Target, a bacterial ESAT-6-like protein: MSYDVIKLDYELADEMVATFQQGVEQLQDTMQEMQQIANMLEEGALLGQGGQAFTEAIRNKLAPALSRLTDKFQELAEDVKAAKQYMMEADRESKAQFGN

Starting antibody Fv: VH: DVQLQESGPSLVKPSQTLSLTCSVTGDSITRKGWSWIRKFPGNRLEYMGYVYLNGIIYYNPSLKSRISITRDTSKNQYYLDLNSVTTEDTATYYCANVNLRYWGQGTLVTVSA VL: DIVLTQSPATLSVTPGNSVSLSCRASQSVDDNLHWYQQKSHESPRLLIKAASTLMSGIPSRFSGSGSGTDFTLSINSVETEDFGMYFCQQDDEMPFTFGGGTKLEIK

Predicted complex (target, then binder):
Amino acid sequence: MSYDVIKLDYELADEMVATFQQGVEQLQDTMQEMQQIANMLEEGALLGQGGQAFTEAIRNKLAPALSRLTDKFQELAEDVKAAKQYMMEADRESKAQFGN
Amino acid sequence: DVQLQESGPSLVKPSQTLSLTCSVTGDSITRKGWSWIRKFPGNRLEYMGYVYLNGIIYYNPSLKSRISITRDTSKNQYYLDLNSVTTEDTATYYCANVNLRYWGQGTLVTVSA
Amino acid sequence: DIVLTQSPATLSVTPGNSVSLSCRASQSVDDNLHWYQQKSHESPRLLIKAASTLMSGIPSRFSGSGSGTDFTLSINSVETEDFGMYFCQQDDEMPFTFGGGTKLEIK
């Protein structure tokens, strides 16, 4: 019972880390797709003030925002890893103290 | 632990290309974005540009015709090339990750005849 | 380009006293404003990210506040190790820019 609950928590932590890393990869793909659109607009696909504003928004605003979000996801993944380590230490200490 | 180390010449003649290398240890350069920053005499800092995780490049518009940032993932290094330098390019050059948390030690490059 | 204006340019303080450093942006950067310390012959060190988030390993006497265009770095009970240059930096939009710096020196 207690061992099975602890094992489930550790597996959930690993899944959360993997999910955050998949989110990082998807954010990178999104940035690349947006950059491709900005390049197409600059090469003449849609010239004018609207196309320039969209291109500038991609290069100057969106890319920095995606970079900050990517960093946050990586930080959250590291926080989950640290929490898992604390849970493993607490479980080992509890079992040693009570013979569980 | 991520560590960065700049290397390259400390003296460059006007009109030549300034070329610097940043060696990264403790992580793969494909897992983070990487930047170049320079600090002029008088403590003015300038963000020069970056290369992102998937190879996307950004350059400060003030440098766009002169700057090139590239990387070599097999050596875990990324590079700065600044063309047609003048004495106004004399500065301490830093490599750093894109969010500017990890910095190299800096290398002073003097542009002088 | 977003201009960051730091004041004062130099701040002289006796250790033990508290100080505040100002950074003003030419347009809103929301909370995308960061504070660095740079001592002589060292690289910049990130103190505060996102206006108010204290980085791990930075003493709790440092704090940041503000949003939009007006930002403050506060140091309660300055210690001798705190003397040096302080820069603000924005990453709200490219190109990223830095303030001109405030030199914190012993009175």
């Amino acid at each position: 019972m207690s061992y099975d609950v602890i094992k489930l928590d550790y597996e959930l932590a690993d899944e959360m880390v993997a999910t955050f890393q998949q989110g990082v990869e998807q954010l990178q793909d999104t940035m690349q797709e947006m950059q491709q659109i900005a390049n197409m607009l600059e090469e003449g696909a849609l010239l004018g003030q609207g196309g320039q504003a969209f291109t500038e928004a991609i290069r100057n605003k969106l890319a920095p925002a995606l970079s900050r979000l990517t960093d946050k996801f990586q930080e959250l993944a590291e926080d989950v890893k640290a929490a898992k380590q604390y849970m493993m230490e607490a479980d080992r200490e509890s079992k040693a103290q009570f013979g569980n | 632990d991520v560590q960065l180390q700049e290397s390259g010449p400390s003296l460059v003649k006007p009109s030549q290309t300034l070329s610097l290398t940043c060696s990264v240890t403790g992580d793969s350069i494909t897992r983070k974005g990487w930047s170049w920053i320079r600090k002029f005499p008088g403590n003015r800092l300038e963000y020069m540009g970056y290369v992102y995780l998937n190879g996307i490049i950004y350059y400060n518009p003030s440098l766009k015709s002169r700057i090139s940032i590239t990387r070599d993932t097999s050596k875990n290094q990324y590079y700065l090339d600044l063309n047609s330098v003048t004495t106004e390019d004399t500065a301490t050059y830093y490599c750093a990750n894109v969010n500017l948390r990890y910095w190299g030690q800096g290398t002073l490059v003097t542009v002088s005849a | 380009d977003i201009v960051l204006t730091q004041s004062p340019a130099t701040l002289s303080v006796t250790p033990g006293n508290s100080v505040s450093l100002s950074c003003r942006a030419s347009q809103s950067v929301d909370d995308n404003l960061h504070w660095y310390q740079q001592k002589s012959h060292e690289s910049p060190r990130l103190l505060i990210k996102a206006a108010s988030t204290l980085m791990s390993g930075i003493p709790s006497r440092f704090s940041g506040s503000g949003s939009g265009t007006d930002f403050t770095l506060s140091i309660n009970s300055v210690e001798t190790e705190d003397f040096g240059m302080y820069f603000c930096q924005q990453d709200d939009e490219m190109p990223f820019t830095f303030g001109g710096g405030t030199k914190l020196e012993i009175k």

The site is helical. The heavy chain covers target residues Q28, M31, Q32, S67, D71 and Q74, while the light chain meets N60, K61, P64, R68 and E75. Antibody residues carry H: (heavy) or L: (light), target residues have no prefix, and numbering is sequential along each chain. All structures and binding effects here, however plausible, are computed rather than measured.

## Variant 1

H:N99->Q/L:M94->L changes both CDR3 loops. H:N99 hydrogen-bonds to S67 and touches D71; L:M94 rests against N60 and P64, sharing a backbone hydrogen bond with N60.

The pair is predicted to strengthen binding over the start and becomes the current lead. H:Q99 bonds to the S67 backbone and still touches D71, while L:L94 keeps methionine's contacts. Either glutamine's reach or leucine's lower flexibility could help.

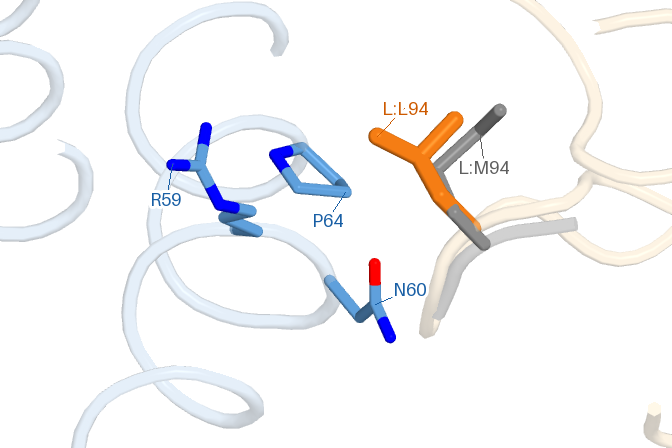
L:M94->L beside N60 and P64, with the old side chain gray, the new one orange and target residues blue. In every panel, a dashed line is a polar contact in that particular model; the description keeps to bonds found in a majority of the models.

## Variant 2

H:Y52->I/L:N32->D replaces a CDR-H2 tyrosine lying against Q28, M31 and S67, and a CDR-L1 asparagine hydrogen-bonded to R68.

The predicted effect is strongly negative, and no reliable pose emerges. Aspartate would seem to suit R68, which casts suspicion on losing the aromatic ring, but either mutation could be responsible.

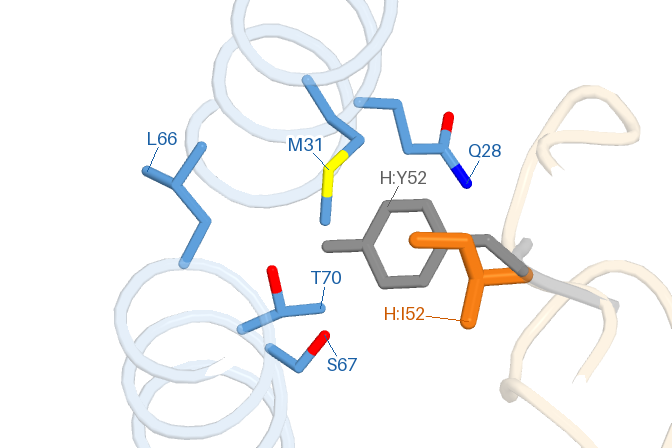
H:Y52->I overlaid on the lead's pose, near Q28, M31 and S67.

## Variant 3

In H:L53->Y/L:E93->R, the outgoing leucine touches Q28 and the outgoing glutamate touches K61.

This variant is predicted to weaken binding. H:Y53 spreads across V24, Q28 and T70, but L:R93 puts a positive charge beside K61. Repulsion there may outweigh the added packing.

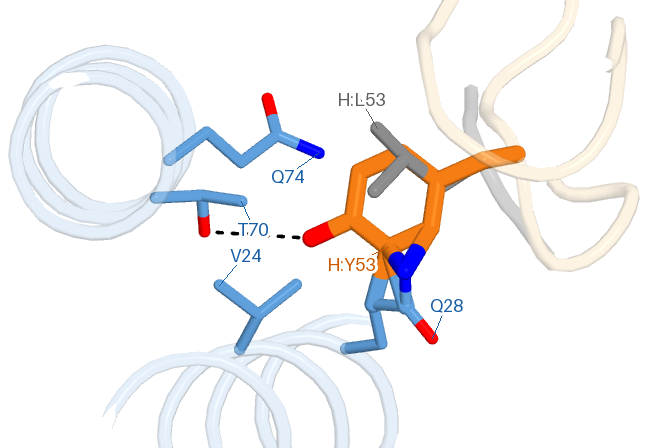
H:L53->Y among V24, Q28 and T70.

## Variant 4

H:Y52->K/H:N54->D/L:N32->S alters the tyrosine against Q28, M31 and S67, plus the asparagines that bond to the Q28 backbone and to R68, respectively.

The combination is predicted to be highly deleterious. The antibody cannot be placed with confidence, so contacts offer no explanation, though variant 2 also changes H:Y52 and L:N32.

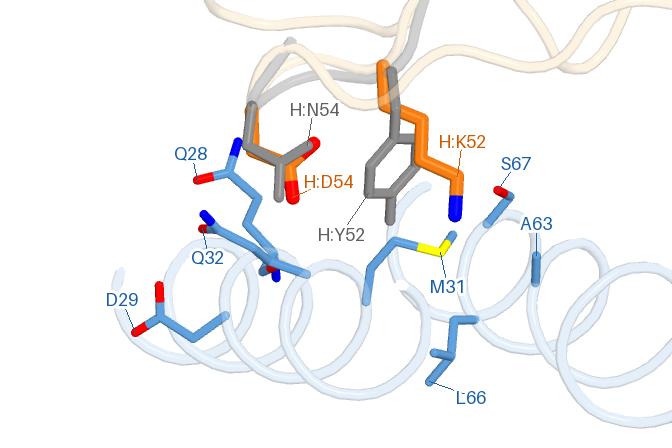
H:Y52->K/H:N54->D superimposed on the lead's pose, near Q28, D29, M31 and S67.

## Variant 5

H:L53->Y/L:N32->G/L:L94->I changes the residues that meet Q28, R68 and the N60 and P64 pair, respectively.

Binding is predicted to weaken sharply, again without a trustworthy pose. Replacing L:N32 is common to variants 2, 4 and 5, suggesting that its hold on R68 helps position the antibody.

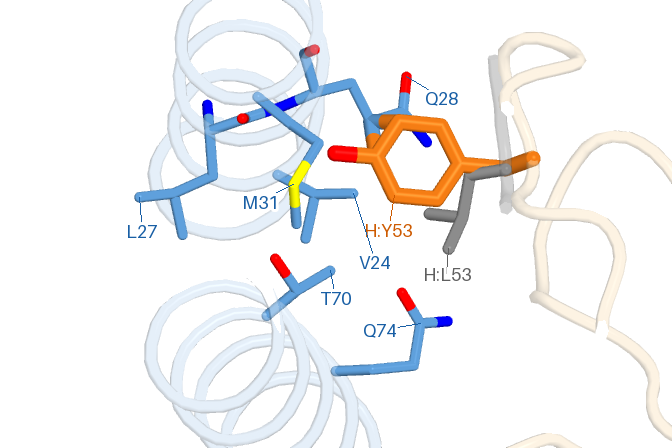
H:L53->Y with V24, Q28, M31 and T70.

## Variant 6

The mutations are H:R31->S/H:Y58->W/L:E93->M. In CDR-H1, H:R31 bonds to Q74 through its backbone and lies near K81. H:Y58 has no stable contact, and L:E93 touches K61.

The predicted effect is positive, making this the current lead. H:S31 keeps the Q74 bond, H:W58 finds no lasting partner, and L:M93 lies against both N60 and K61. Less repulsion from K81 and broader packing by methionine are both plausible contributors.

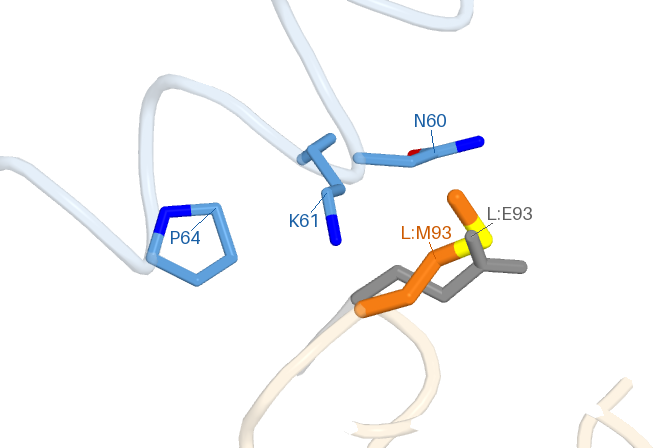
L:E93->M beside N60, K61 and P64.

## Variant 7

H:N54->K/H:W58->L changes two CDR-H2 residues. The asparagine touches Q28 and bonds to its backbone, while the tryptophan has no consistent contact.

This pair is predicted to be beneficial and is carried forward in the current lead. H:K54 forms salt bridges with E25 and D29 and lies along Q28 and Q32; H:L58 meets A63. H:Y50 gains a hydrogen bond to S67 as H:Q99 loses its bonding there. Matching the acidic patch and fitting leucine against a small nonpolar residue may both help.

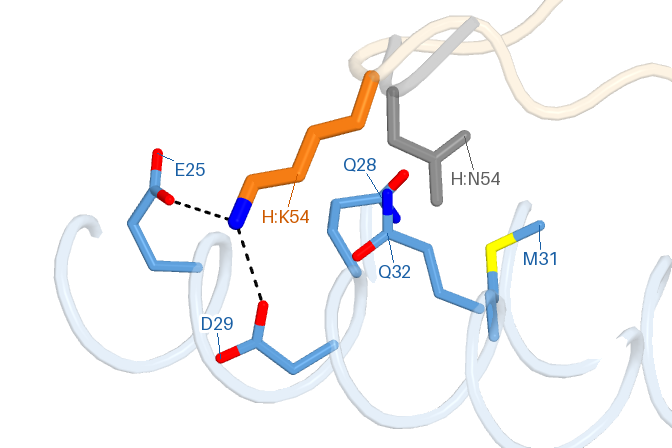
H:N54->K near E25, Q28, D29 and Q32.

## Variant 8

H:L58->Y/L:K49->I replaces the leucine on A63 and a framework lysine salt-bridged to E75.

The variant is predicted to be deleterious. Neither new residue engages the target consistently, and H:Y50 leaves S67. These losses probably outweigh gains such as a salt bridge between L:D91 and R68.

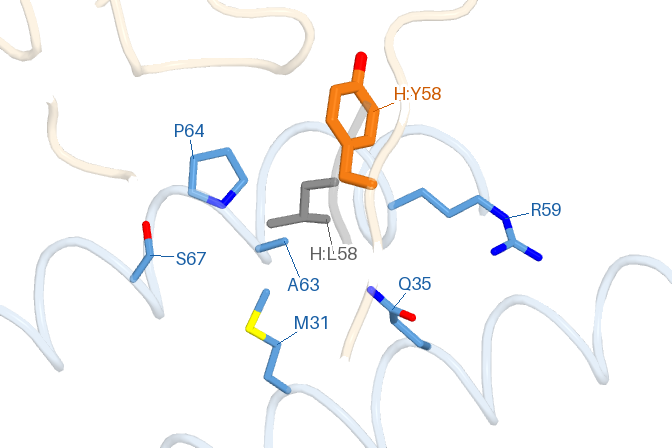
H:L58->Y near R59, A63 and S67.

## Variant 9

Before H:Y50->F/L:D91->K/L:L94->D, the tyrosine bonds to S67, the aspartate's backbone bonds to R68, and the leucine covers N60 and P64.

The predicted effect is large and negative. H:F50, lacking the hydroxyl, only grazes S67. Both light-chain positions keep their backbone bonds, but L:D94 loses P64. A carboxylate probably suits the proline ring poorly, and L:K91 may be unfavorable near the positive R68.

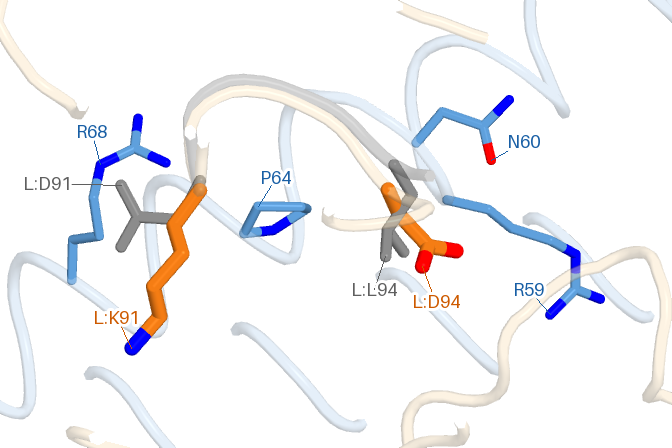
L:L94->D/L:D91->K with N60, P64 and R68.

## Variant 10

H:Y52->K/H:L58->G removes the leucine on A63 and a tyrosine that now spans Q28, M31, S67, T70 and D71, hydrogen-bonding to S67 and D71.

These mutations are predicted to weaken binding. H:K52 bonds to S67 and forms a salt bridge with D71, but the ring's broad packing is gone, as is the A63 contact. A new charge pair apparently cannot repay the lost surface.

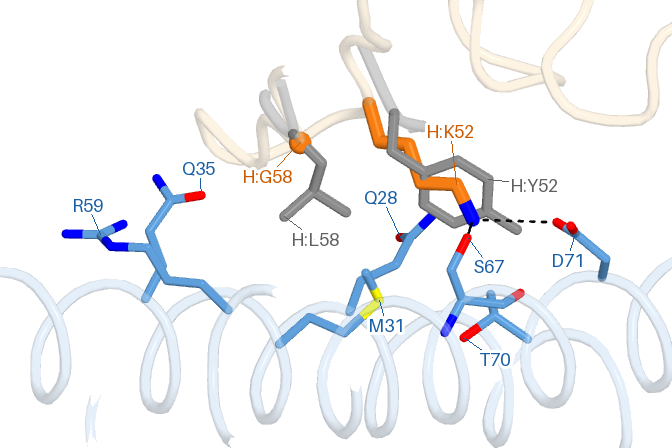
H:Y52->K/H:L58->G with Q28, M31, S67 and D71.

## Variant 11

H:I56->E/L:M93->H exchanges an isoleucine resting on M31 and Q32 and the methionine along N60 and K61.

The result is predicted to be strongly deleterious. H:E56 retains only Q32 and L:H93 only K61, while H:Y50 and H:L58 lose their partners. Making these positions polar likely costs hydrophobic packing, especially on M31.

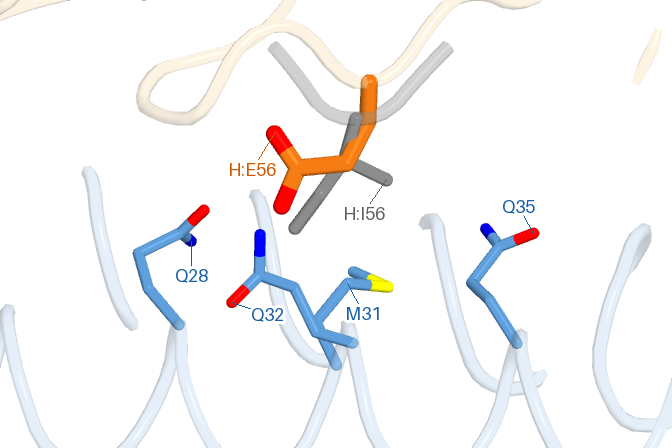
H:I56->E beside M31 and Q32.

## Variant 12

In H:L58->R/H:Q99->L/L:D92->Y, the old leucine touches A63, the glutamine touches D71, and the aspartate forms a salt bridge with K61.

Binding is predicted to weaken greatly. H:R58 reaches R59 and bonds to N60, H:L99 touches R68 and D71, and L:Y92 bonds to K61. Despite these contacts, losing the K61 charge pair, the A63 packing and the H:Y50 bond to S67 may dominate.

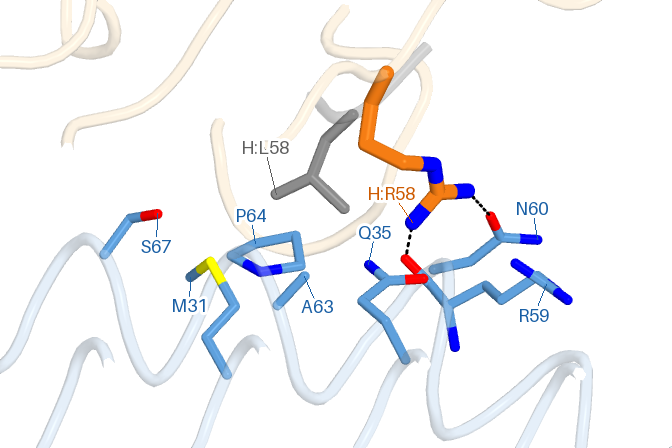
H:L58->R near R59, N60 and A63.

## Variant 13

H:Y50->R/L:D92->N/L:L94->V acts on the S67 hydrogen bond, the K61 salt bridge and the packing against N60 and P64, respectively.

The predicted effect is severely negative. H:R50 still bonds to S67 but no longer lies against it, L:N92 offers K61 only a hydrogen bond, and L:V94 keeps leucine's contacts. H:Y52 also loses Q28 and T70. Reduced aromatic packing and the missing charge pair are likely causes.

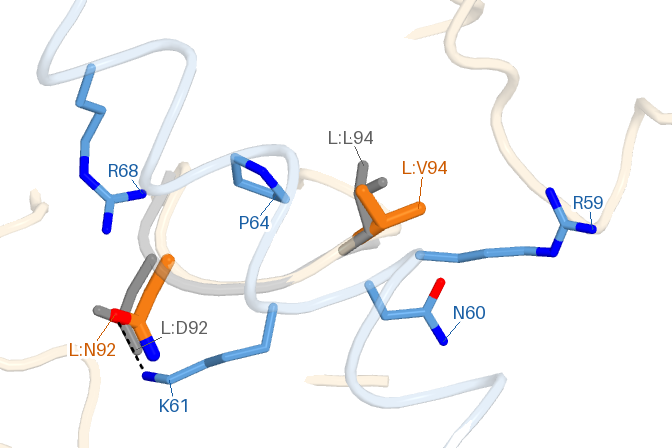
L:L94->V/L:D92->N beside N60, K61 and P64.

## Variant 14

H:K54->N/H:L58->D/L:M93->E replaces the lysine paired with E25 and D29, the leucine on A63, and the methionine on N60 and K61.

Together they are predicted to be highly deleterious. H:N54 regains the Q28 backbone bond but forms no salt bridges, H:D58 has no stable partner, and L:E93 touches only K61. This undoes contacts gained in variants 6 and 7, supporting their collective value.

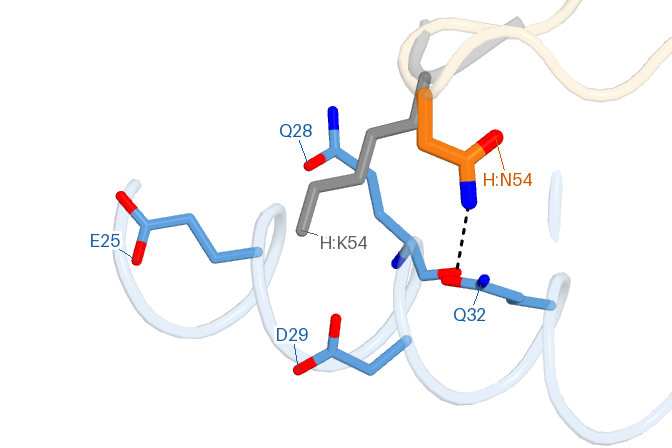
H:K54->N near E25, Q28 and D29.

## Variant 15

H:L53->K/H:L58->H swaps the leucines that touch Q28 and A63.

The predicted effect is negative. H:K53 keeps Q28 and forms a salt bridge with E25, but H:H58 makes no lasting contact, the antibody shifts, and H:Y50 loses S67. The disturbance around A63 and S67 may cost more than the salt bridge returns.

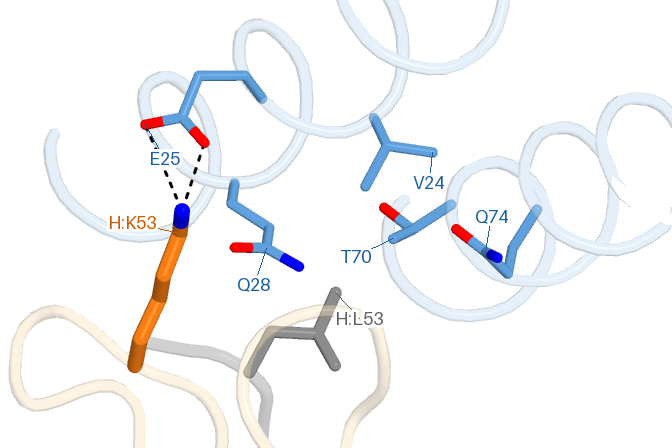
H:L53->K beside V24, E25 and Q28.

## The resulting design

The overall best is variant 7, which carries H:R31->S/H:N54->K/H:Y58->L/H:N99->Q/L:E93->M/L:M94->L. Relative to the start, it is predicted to strengthen binding greatly, with moderate confidence in the modelled interface.

Its sequence: VH: DVQLQESGPSLVKPSQTLSLTCSVTGDSITSKGWSWIRKFPGNRLEYMGYVYLKGIILYNPSLKSRISITRDTSKNQYYLDLNSVTTEDTATYYCANVQLRYWGQGTLVTVSA VL: DIVLTQSPATLSVTPGNSVSLSCRASQSVDDNLHWYQQKSHESPRLLIKAASTLMSGIPSRFSGSGSGTDFTLSINSVETEDFGMYFCQQDDMLPFTFGGGTKLEIK

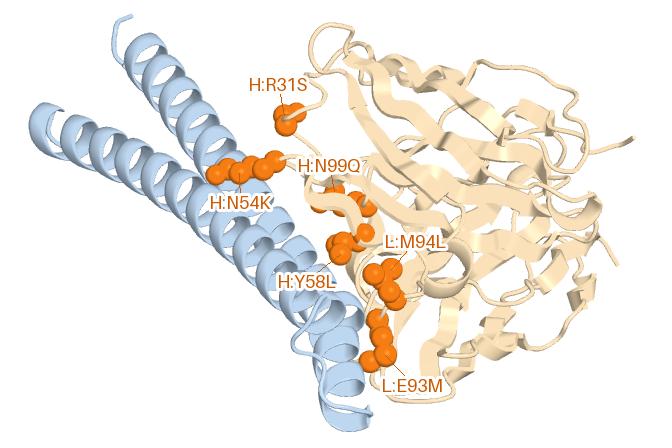
The whole final complex, with the target pale blue, the antibody pale orange and side chains that differ from the start as orange spheres.

## What the target wants

Every variant combines mutations, so preferences at single positions are inferences. In CDR-H2, the predictions favor tyrosines H:Y50 and H:Y52 around S67, aliphatic side chains at H:L53, H:I56 and H:L58 against Q28, M31 and A63, and a positive H:K54 facing E25 and D29.

On the light chain, they favor the amide of L:N32 at R68, an acidic L:D92 at K61, a basic L:K49 at E75, and nonpolar L:M93 and L:L94 over N60, K61 and P64.

They disfavor positive charges beside K61 or K81, replacing L:N32, and exchanging aromatic or aliphatic packing for polar groups, even when that adds a salt bridge.